The binder covers a surface of the Na(+)/K(+)-exchanging ATPase built mainly from strands and loops, where a hydrophobic patch is bordered by charged side chains. All structures and effects on binding described here are computed, and none has been tested experimentally.

Target sequence: MLQYALVHRDGEKRQIRTEQLVVGDIVEVKGGDRVPADIRVISAFGFKVDNSSLTGESEPQSRSAECTNENPLETRNIAFFSTNAVEGTCRGIVIYTGDRTVGPHSFSSK

Starting sequence of the 92-residue minibinder: SKEKRERQFRELRAEAVEMAKKQDPDASDFFINRVAIDIVAVLLDYGPGKFKEELKEFAKKAKDPDKAKLIRDIIASGLFDDFVKKAKKILQ

Modelled complex:
């Protein structure tokens, strides 16, 4: 399945394939999208994700720019690859991509 | 290239961490690193020409008053001008 992400590059918004995302890309994610990478949320408007694939949590979880927990799996300012955005919109910066190994040891998403 | 963009992000993050630590040496490493990533994200989102103005707006919208204050203090300092010079070199 081909998935695309809306990114800011060179002052322009572009649709690029999810596998072409790199760390540092600015992405927009909207309800109905699959989260295309692990992202740090910079701004959000009613943004909620379905984390059931990662945590088993069945209720949609709000995401925002506010760091609310030192545990990356619980903080509201991270949206994880392969979860589903169910409503709202956000902008965030890619911190890990789909071809990643475990990053600095404190932020594993797996 | 992917490698170039990843290197740019890592270098920008490191410079932002140093800047924020110098501005508020008593703040926790966790807080400093989070604010540094926010600063770099604003830079990468808007580009260096709009960076200062958009970072001011980001600080106005921040709900964490400690983050808002640190960012405002950074913008008002000579550390910010030094960071912008370094960031422009990294982004070339």
């Amino acid at each position: 399945m081909l998935q695309y992400a809306l990114v800011h590059r060179d002052g322009e918004k572009r649709q690029i394939r999810t596998e072409q995302l790199v760390v540092g890309d600015i992405v927009e994610v909207k309800g109905g999208d699959r989260v295309p990478a692990d992202i740090r949320v910079i701004s959000a408007f009613g943004f909620k994700v379905d984390n059931s694939s990662l945590t088993g949590e069945s209720e949609p979880q709000s995401r925002s720019a506010e760091c609310t927990n030192e545990n990356p799996l619980e903080t509201r300012n991270i949206a994880f690859f392969s979860t589903n955005a169910v409503e709202g919109t956000c902008r965030g910066i890619v911190i890990y991509t789909g071809d990643r190994t475990v990053g600095p040891h404190s932020f594993s998403s797996k | 290239s992917k490698e170039k963009r990843e290197r740019q992000f890592r270098e920008l993050r490191a410079e932002a961490v140093e800047m924020a630590k110098k501005q508020d040496p008593d703040a926790s490493d966790f807080f400093i690193n989070r604010v540094a990533i926010d600063i770099v994200a604003v830079l990468l989102d808007y580009g260096p020409g709009k960076f200062k103005e958009e970072l001011k707006e980001f600080a106005k919208k921040a709900k964490d008053p400690d983050k808002a204050k640190l960012i405002r203090d950074i913008i008002a300092s000579g550390l910010f001008d030094d960071f912008v010079k370094k960031a422009k070199k990294i982004l070339q």

The binder's first helix lies against target Arg9, Val22, Val23, Gly24 and Ile93. Its second helix crosses target Ile26, Ile42 and Ile93 and reaches Arg40 and Arg91. Each variant is made from the best design so far and compared with it, and a substitution is carried forward only if it improves the prediction.

The first substitution, Ala41Thr, alters a second-helix residue that rests against target Ile42 and Ile93. The modelled interface deteriorates sharply. No reliable placement of the binder emerges, possibly because the branched, polar threonine fits poorly against the two isoleucines.

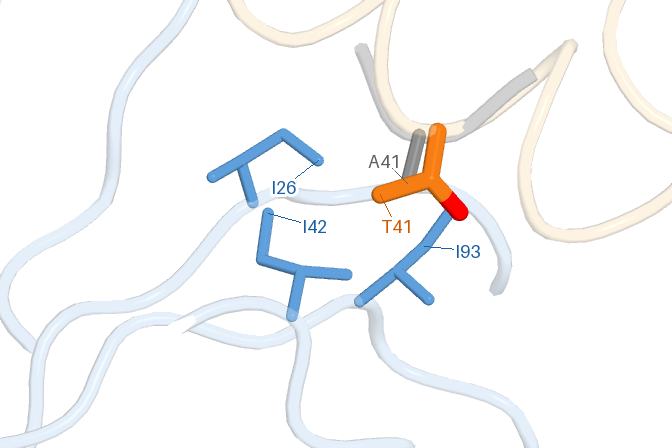
Ala41Thr, with the old side chain in gray, the new one in orange, and target Ile26, Ile42 and Ile93 in blue. In every panel, a dashed line is a polar contact in that particular model; the text counts only contacts that most of the models share.

Phe58Tyr adds a hydroxyl to a third-helix ring that contacts target Ile42. The prediction is essentially unchanged, and Phe58 stays. Tyrosine only grazes target Ile42 and Ala65, suggesting that close packing here contributes little.

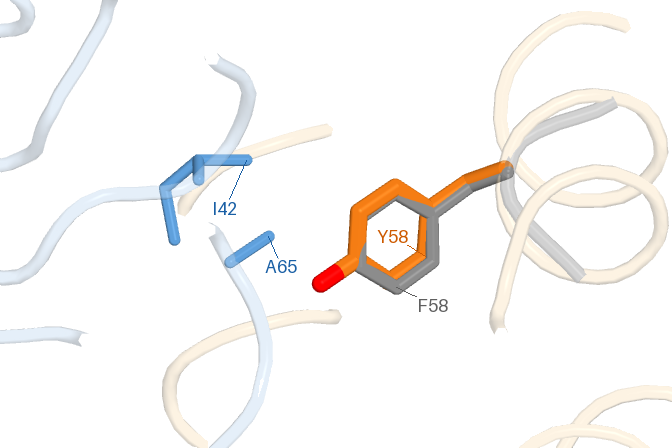
Phe58Tyr beside target Ile42 and Ala65.

Near the start of the first helix, Lys2Pro replaces a lysine lying against target Val22. By the model, this variant is about as likely to bind, and it is not adopted. Proline keeps the Val22 contact, although binder Asp45 loses its backbone hydrogen bond to target His8. A helix's first turn often accommodates proline, which may explain the tolerance.

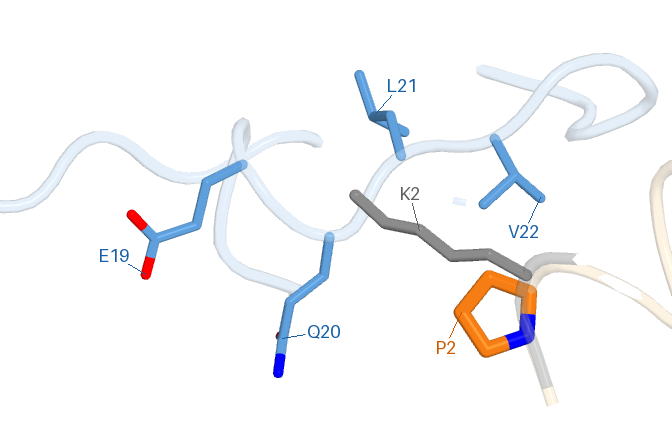
Lys2Pro with target Glu19, Gln20, Leu21 and Val22.

Phe9Leu changes the first-helix residue that covers target Val23, Gly24 and Ile93. The model finds binding far less likely. It yields no dependable arrangement of the complex; leucine may be too small to span the patch beneath the ring.

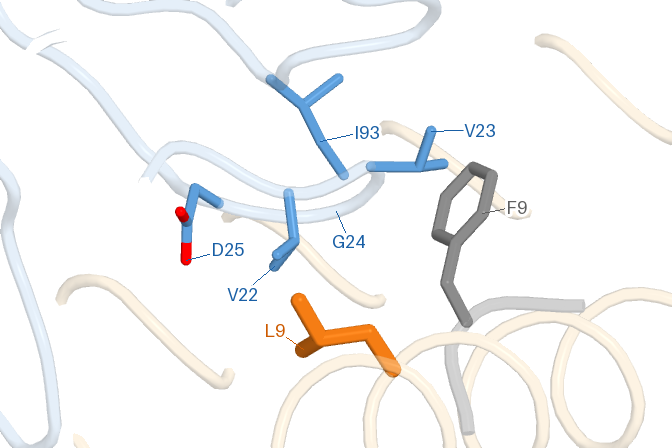
Phe9Leu near target Val23, Gly24 and Ile93.

In the second helix, Asp45Met replaces an aspartate that hydrogen-bonds to target His8, touches Ile26 and forms a salt bridge with Arg91. The modelled interface improves, and Met45 is carried forward. Methionine lies against target Ile26, Ile42 and Arg91. Covering more of the hydrophobic patch with a flexible, nonpolar chain apparently outweighs the lost polar bonds.

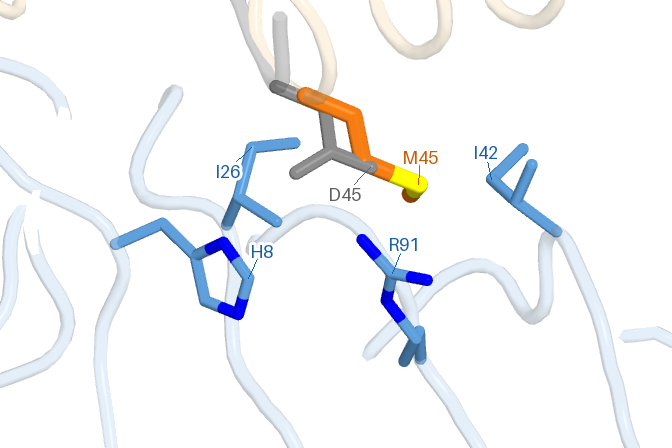
Asp45Met among target His8, Ile26, Ile42 and Arg91.

Ala41Ser adds a hydroxyl to the alanine facing target Ile42 and Ile93. The variant is much less likely to bind, by the model, which cannot place it with confidence. Because serine is only slightly larger, the likely cost is burying a polar group against hydrocarbon, perhaps along with a less stable helix.

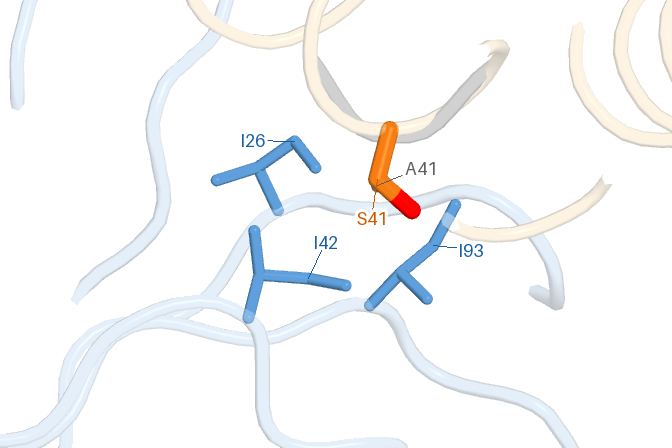
Ala41Ser facing target Ile26, Ile42 and Ile93.

Arg5Tyr exchanges a first-helix arginine that, in the best design so far, contacts only target Val22. The modelled interface improves greatly, and Tyr5 is retained. The ring sits against target Arg9 and Asp10, and the tyrosine hydrogen-bonds to Asp10 and Arg14. Elsewhere, binder Lys4 gains a salt bridge to target Asp10, while binder Phe30 leaves target Cys67 and Glu70, and binder Asp64 loses a backbone hydrogen bond to target Glu66. A neutral, hydrogen-bonding ring probably suits this arginine-rich edge better than another positive charge.

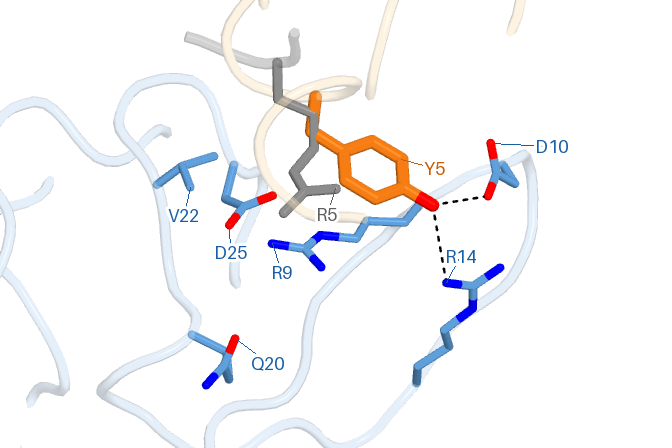
Arg5Tyr with target Arg9, Asp10, Arg14 and Val22.

Tyr5Leu puts an aliphatic side chain where the tyrosine meets target Arg9, Asp10 and Arg14. Predicted binding becomes far less likely, with no trustworthy position for the binder. Leucine's side chain cannot form hydrogen bonds, so hydrophobic character alone seems insufficient here.

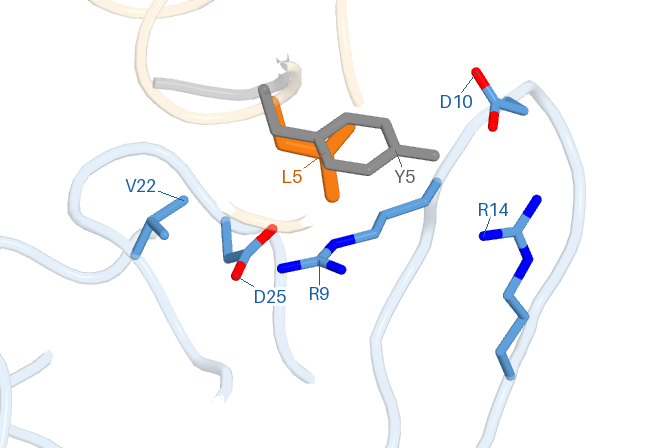
Tyr5Leu, overlaid on the earlier design's pose, near target Arg9, Asp10 and Arg14.

Lys2His replaces a lysine that now touches target Gln20 as well as Val22. The modelled interface deteriorates markedly. Histidine keeps Gln20, gives up Val22, and both contacts and hydrogen-bonds to target Arg9. These changes do not readily explain so large a loss.

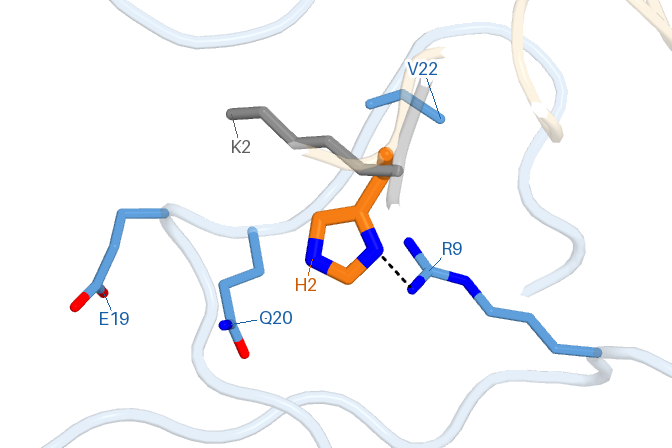
Lys2His beside target Arg9, Gln20 and Val22.

Asp38Pro alters a second-helix residue that forms a salt bridge with target Arg40. The model rates this variant far less likely to bind and settles on no clear complex. Proline removes the negative charge and probably distorts the middle of the helix; the two effects cannot be separated here.

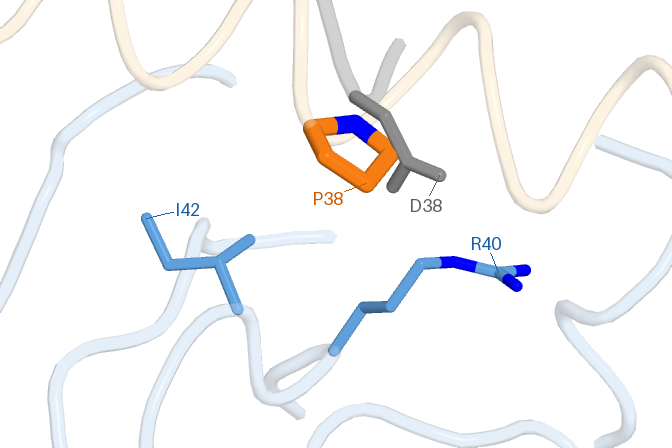
Asp38Pro near target Arg40 and Ile42.

Met45Asn changes the residue that lies on target Ile26, Ile42 and Arg91 and whose backbone now hydrogen-bonds to His8. A large deterioration of the modelled interface follows, leaving the binder's placement uncertain. Asparagine is short and polar like the original aspartate but uncharged, so it presumably supplies neither the hydrophobic cover nor the salt bridge.

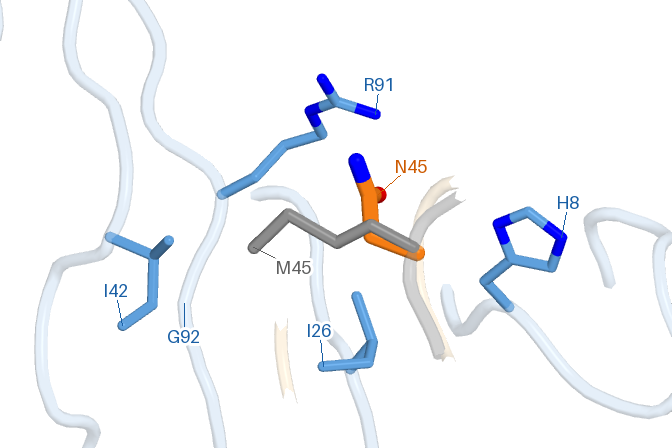
Met45Asn, overlaid on the earlier design's pose, with target His8, Ile26, Ile42 and Arg91.

Lys2Asn puts a small amide in place of the lysine touching target Gln20 and Val22. The modelled interface is neither better nor worse, so Lys2 remains. Asparagine trades those contacts for a hydrogen bond to target Arg9. Neither bonding to Arg9 nor leaving Val22 therefore seems enough to account for the histidine result.

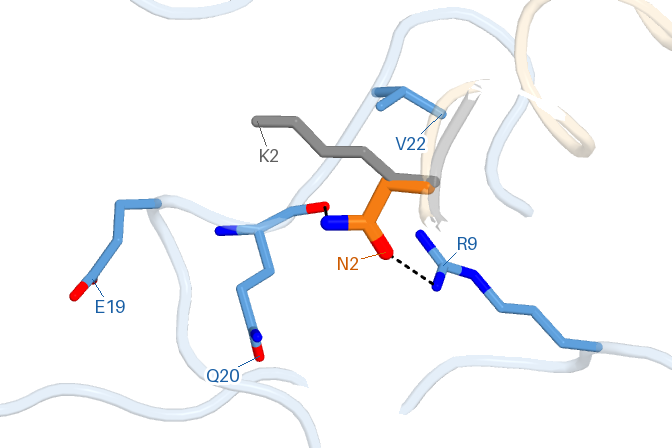
Lys2Asn with target Arg9, Gln20 and Val22.

Tyr5Lys swaps the ring engaging target Arg9, Asp10 and Arg14 for a flexible, basic chain. By the model, binding is much less likely. Lysine rests on target Val22 with its charge close to Arg9, and the salt bridge from binder Lys4 disappears, while binder Phe30 and Asp64 regain their earlier contacts. Charge repulsion and the loss of tyrosine's interactions are plausible causes.

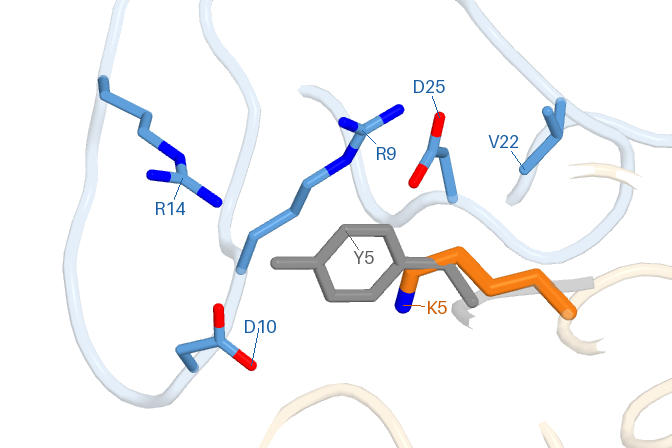
Tyr5Lys among target Arg9, Asp10, Arg14 and Val22.

Ile37Thr modifies a second-helix residue that leans on target Arg40. The prediction holds steady, and the substitution is not kept. Threonine maintains the contact, and binder Arg13 gains a hydrogen bond to the backbone of target Ser109. A position beside a charged residue seems able to accept either branched side chain.

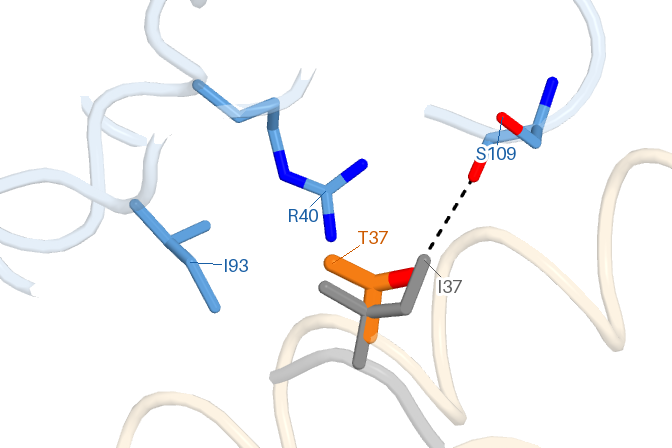
Ile37Thr with target Arg40, Ile93 and Ser109.

Ala41Val places a larger nonpolar group where alanine meets target Ile42 and Ile93. The modelled interface deteriorates severely. Valine touches target Ile26 and Ile42, binder Met45 moves off Ile42 and onto target His8, and binder Arg34 and Asp38 lose their bonds to target Arg40. Even without polarity, extra bulk appears to push the helix out of place.

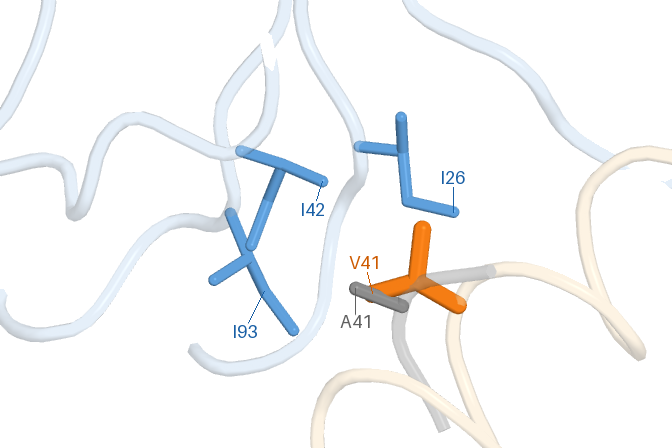
Ala41Val facing target Ile26, Ile42 and Ile93.

Phe9Leu recurs, now alongside Tyr5 and Met45, at the ring that still covers target Val23, Gly24 and Ile93. Again the model finds the variant far less likely to bind. Leucine reaches only Gly24 and the binder shifts: its Lys4 and Tyr5 lose target Asp10, and its Arg13 approaches the like charge of target Arg40. New contacts with target Val22 and Ala65 do not compensate, suggesting that the phenyl ring holds the first helix in position.

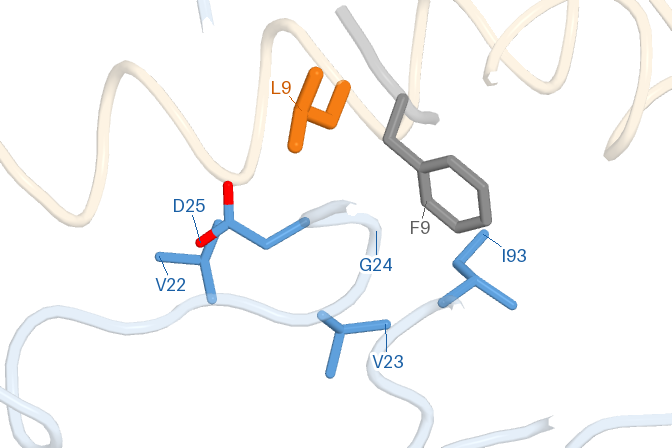
Phe9Leu beside target Val22, Val23, Gly24 and Ile93.

Arg34Glu reverses the charge of a second-helix residue whose backbone hydrogen-bonds to target Arg40. The modelled interface improves, and Glu34 is kept. Glutamate preserves that bond, adds a salt bridge to Arg40, touches target Cys67 and hydrogen-bonds to Asn77. Binder Phe30 returns to target Cys67 and Glu70, although binder Lys67 now lies near the like-charged Arg40. Complementing the charge of Arg40 probably drives the gain.

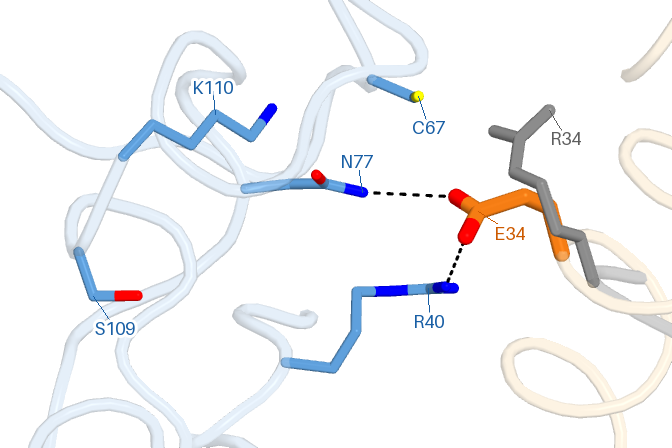
Arg34Glu with target Arg40, Cys67 and Asn77.

The best design overall combines Arg5Tyr, Arg34Glu and Asp45Met. By the model, it is far more likely to bind than the starting design, and its interface is predicted with confidence.

Final sequence: SKEKYERQFRELRAEAVEMAKKQDPDASDFFINEVAIDIVAVLLMYGPGKFKEELKEFAKKAKDPDKAKLIRDIIASGLFDDFVKKAKKILQ

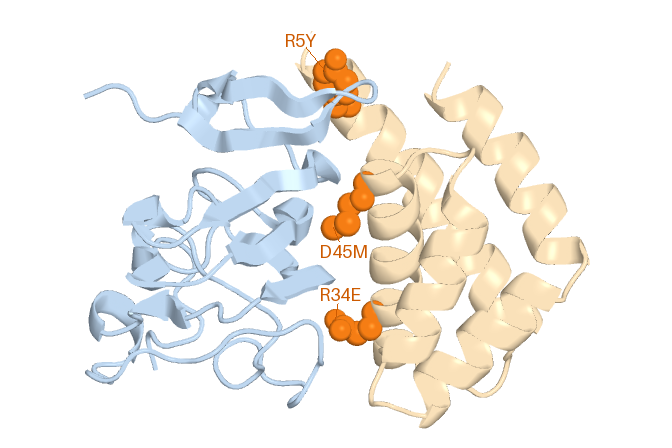
The final complex, with the target in pale blue, the binder in pale orange, and side chains that differ from the start as orange spheres.

Against this target, the predictions favor a closely fitted nonpolar center: a broad aromatic ring at binder position 9 over target Val23, Gly24 and Ile93, a small alanine at 41 against Ile42 and Ile93, and a long hydrophobic chain at 45 across Ile26 and Ile42. At the edges, they favor tyrosine at binder position 5, bonding to target Asp10 and Arg14, and acidic residues at 34 and 38 around target Arg40. Binder positions 37 and 58 tolerate the substitutions tried, and position 2 accepts proline or asparagine but not histidine. The predictions disfavor added bulk or polarity at 41, leucine at 5 or 9, a short polar residue at 45, proline at 38, and positive charge at 5 or 34, next to the target's arginines.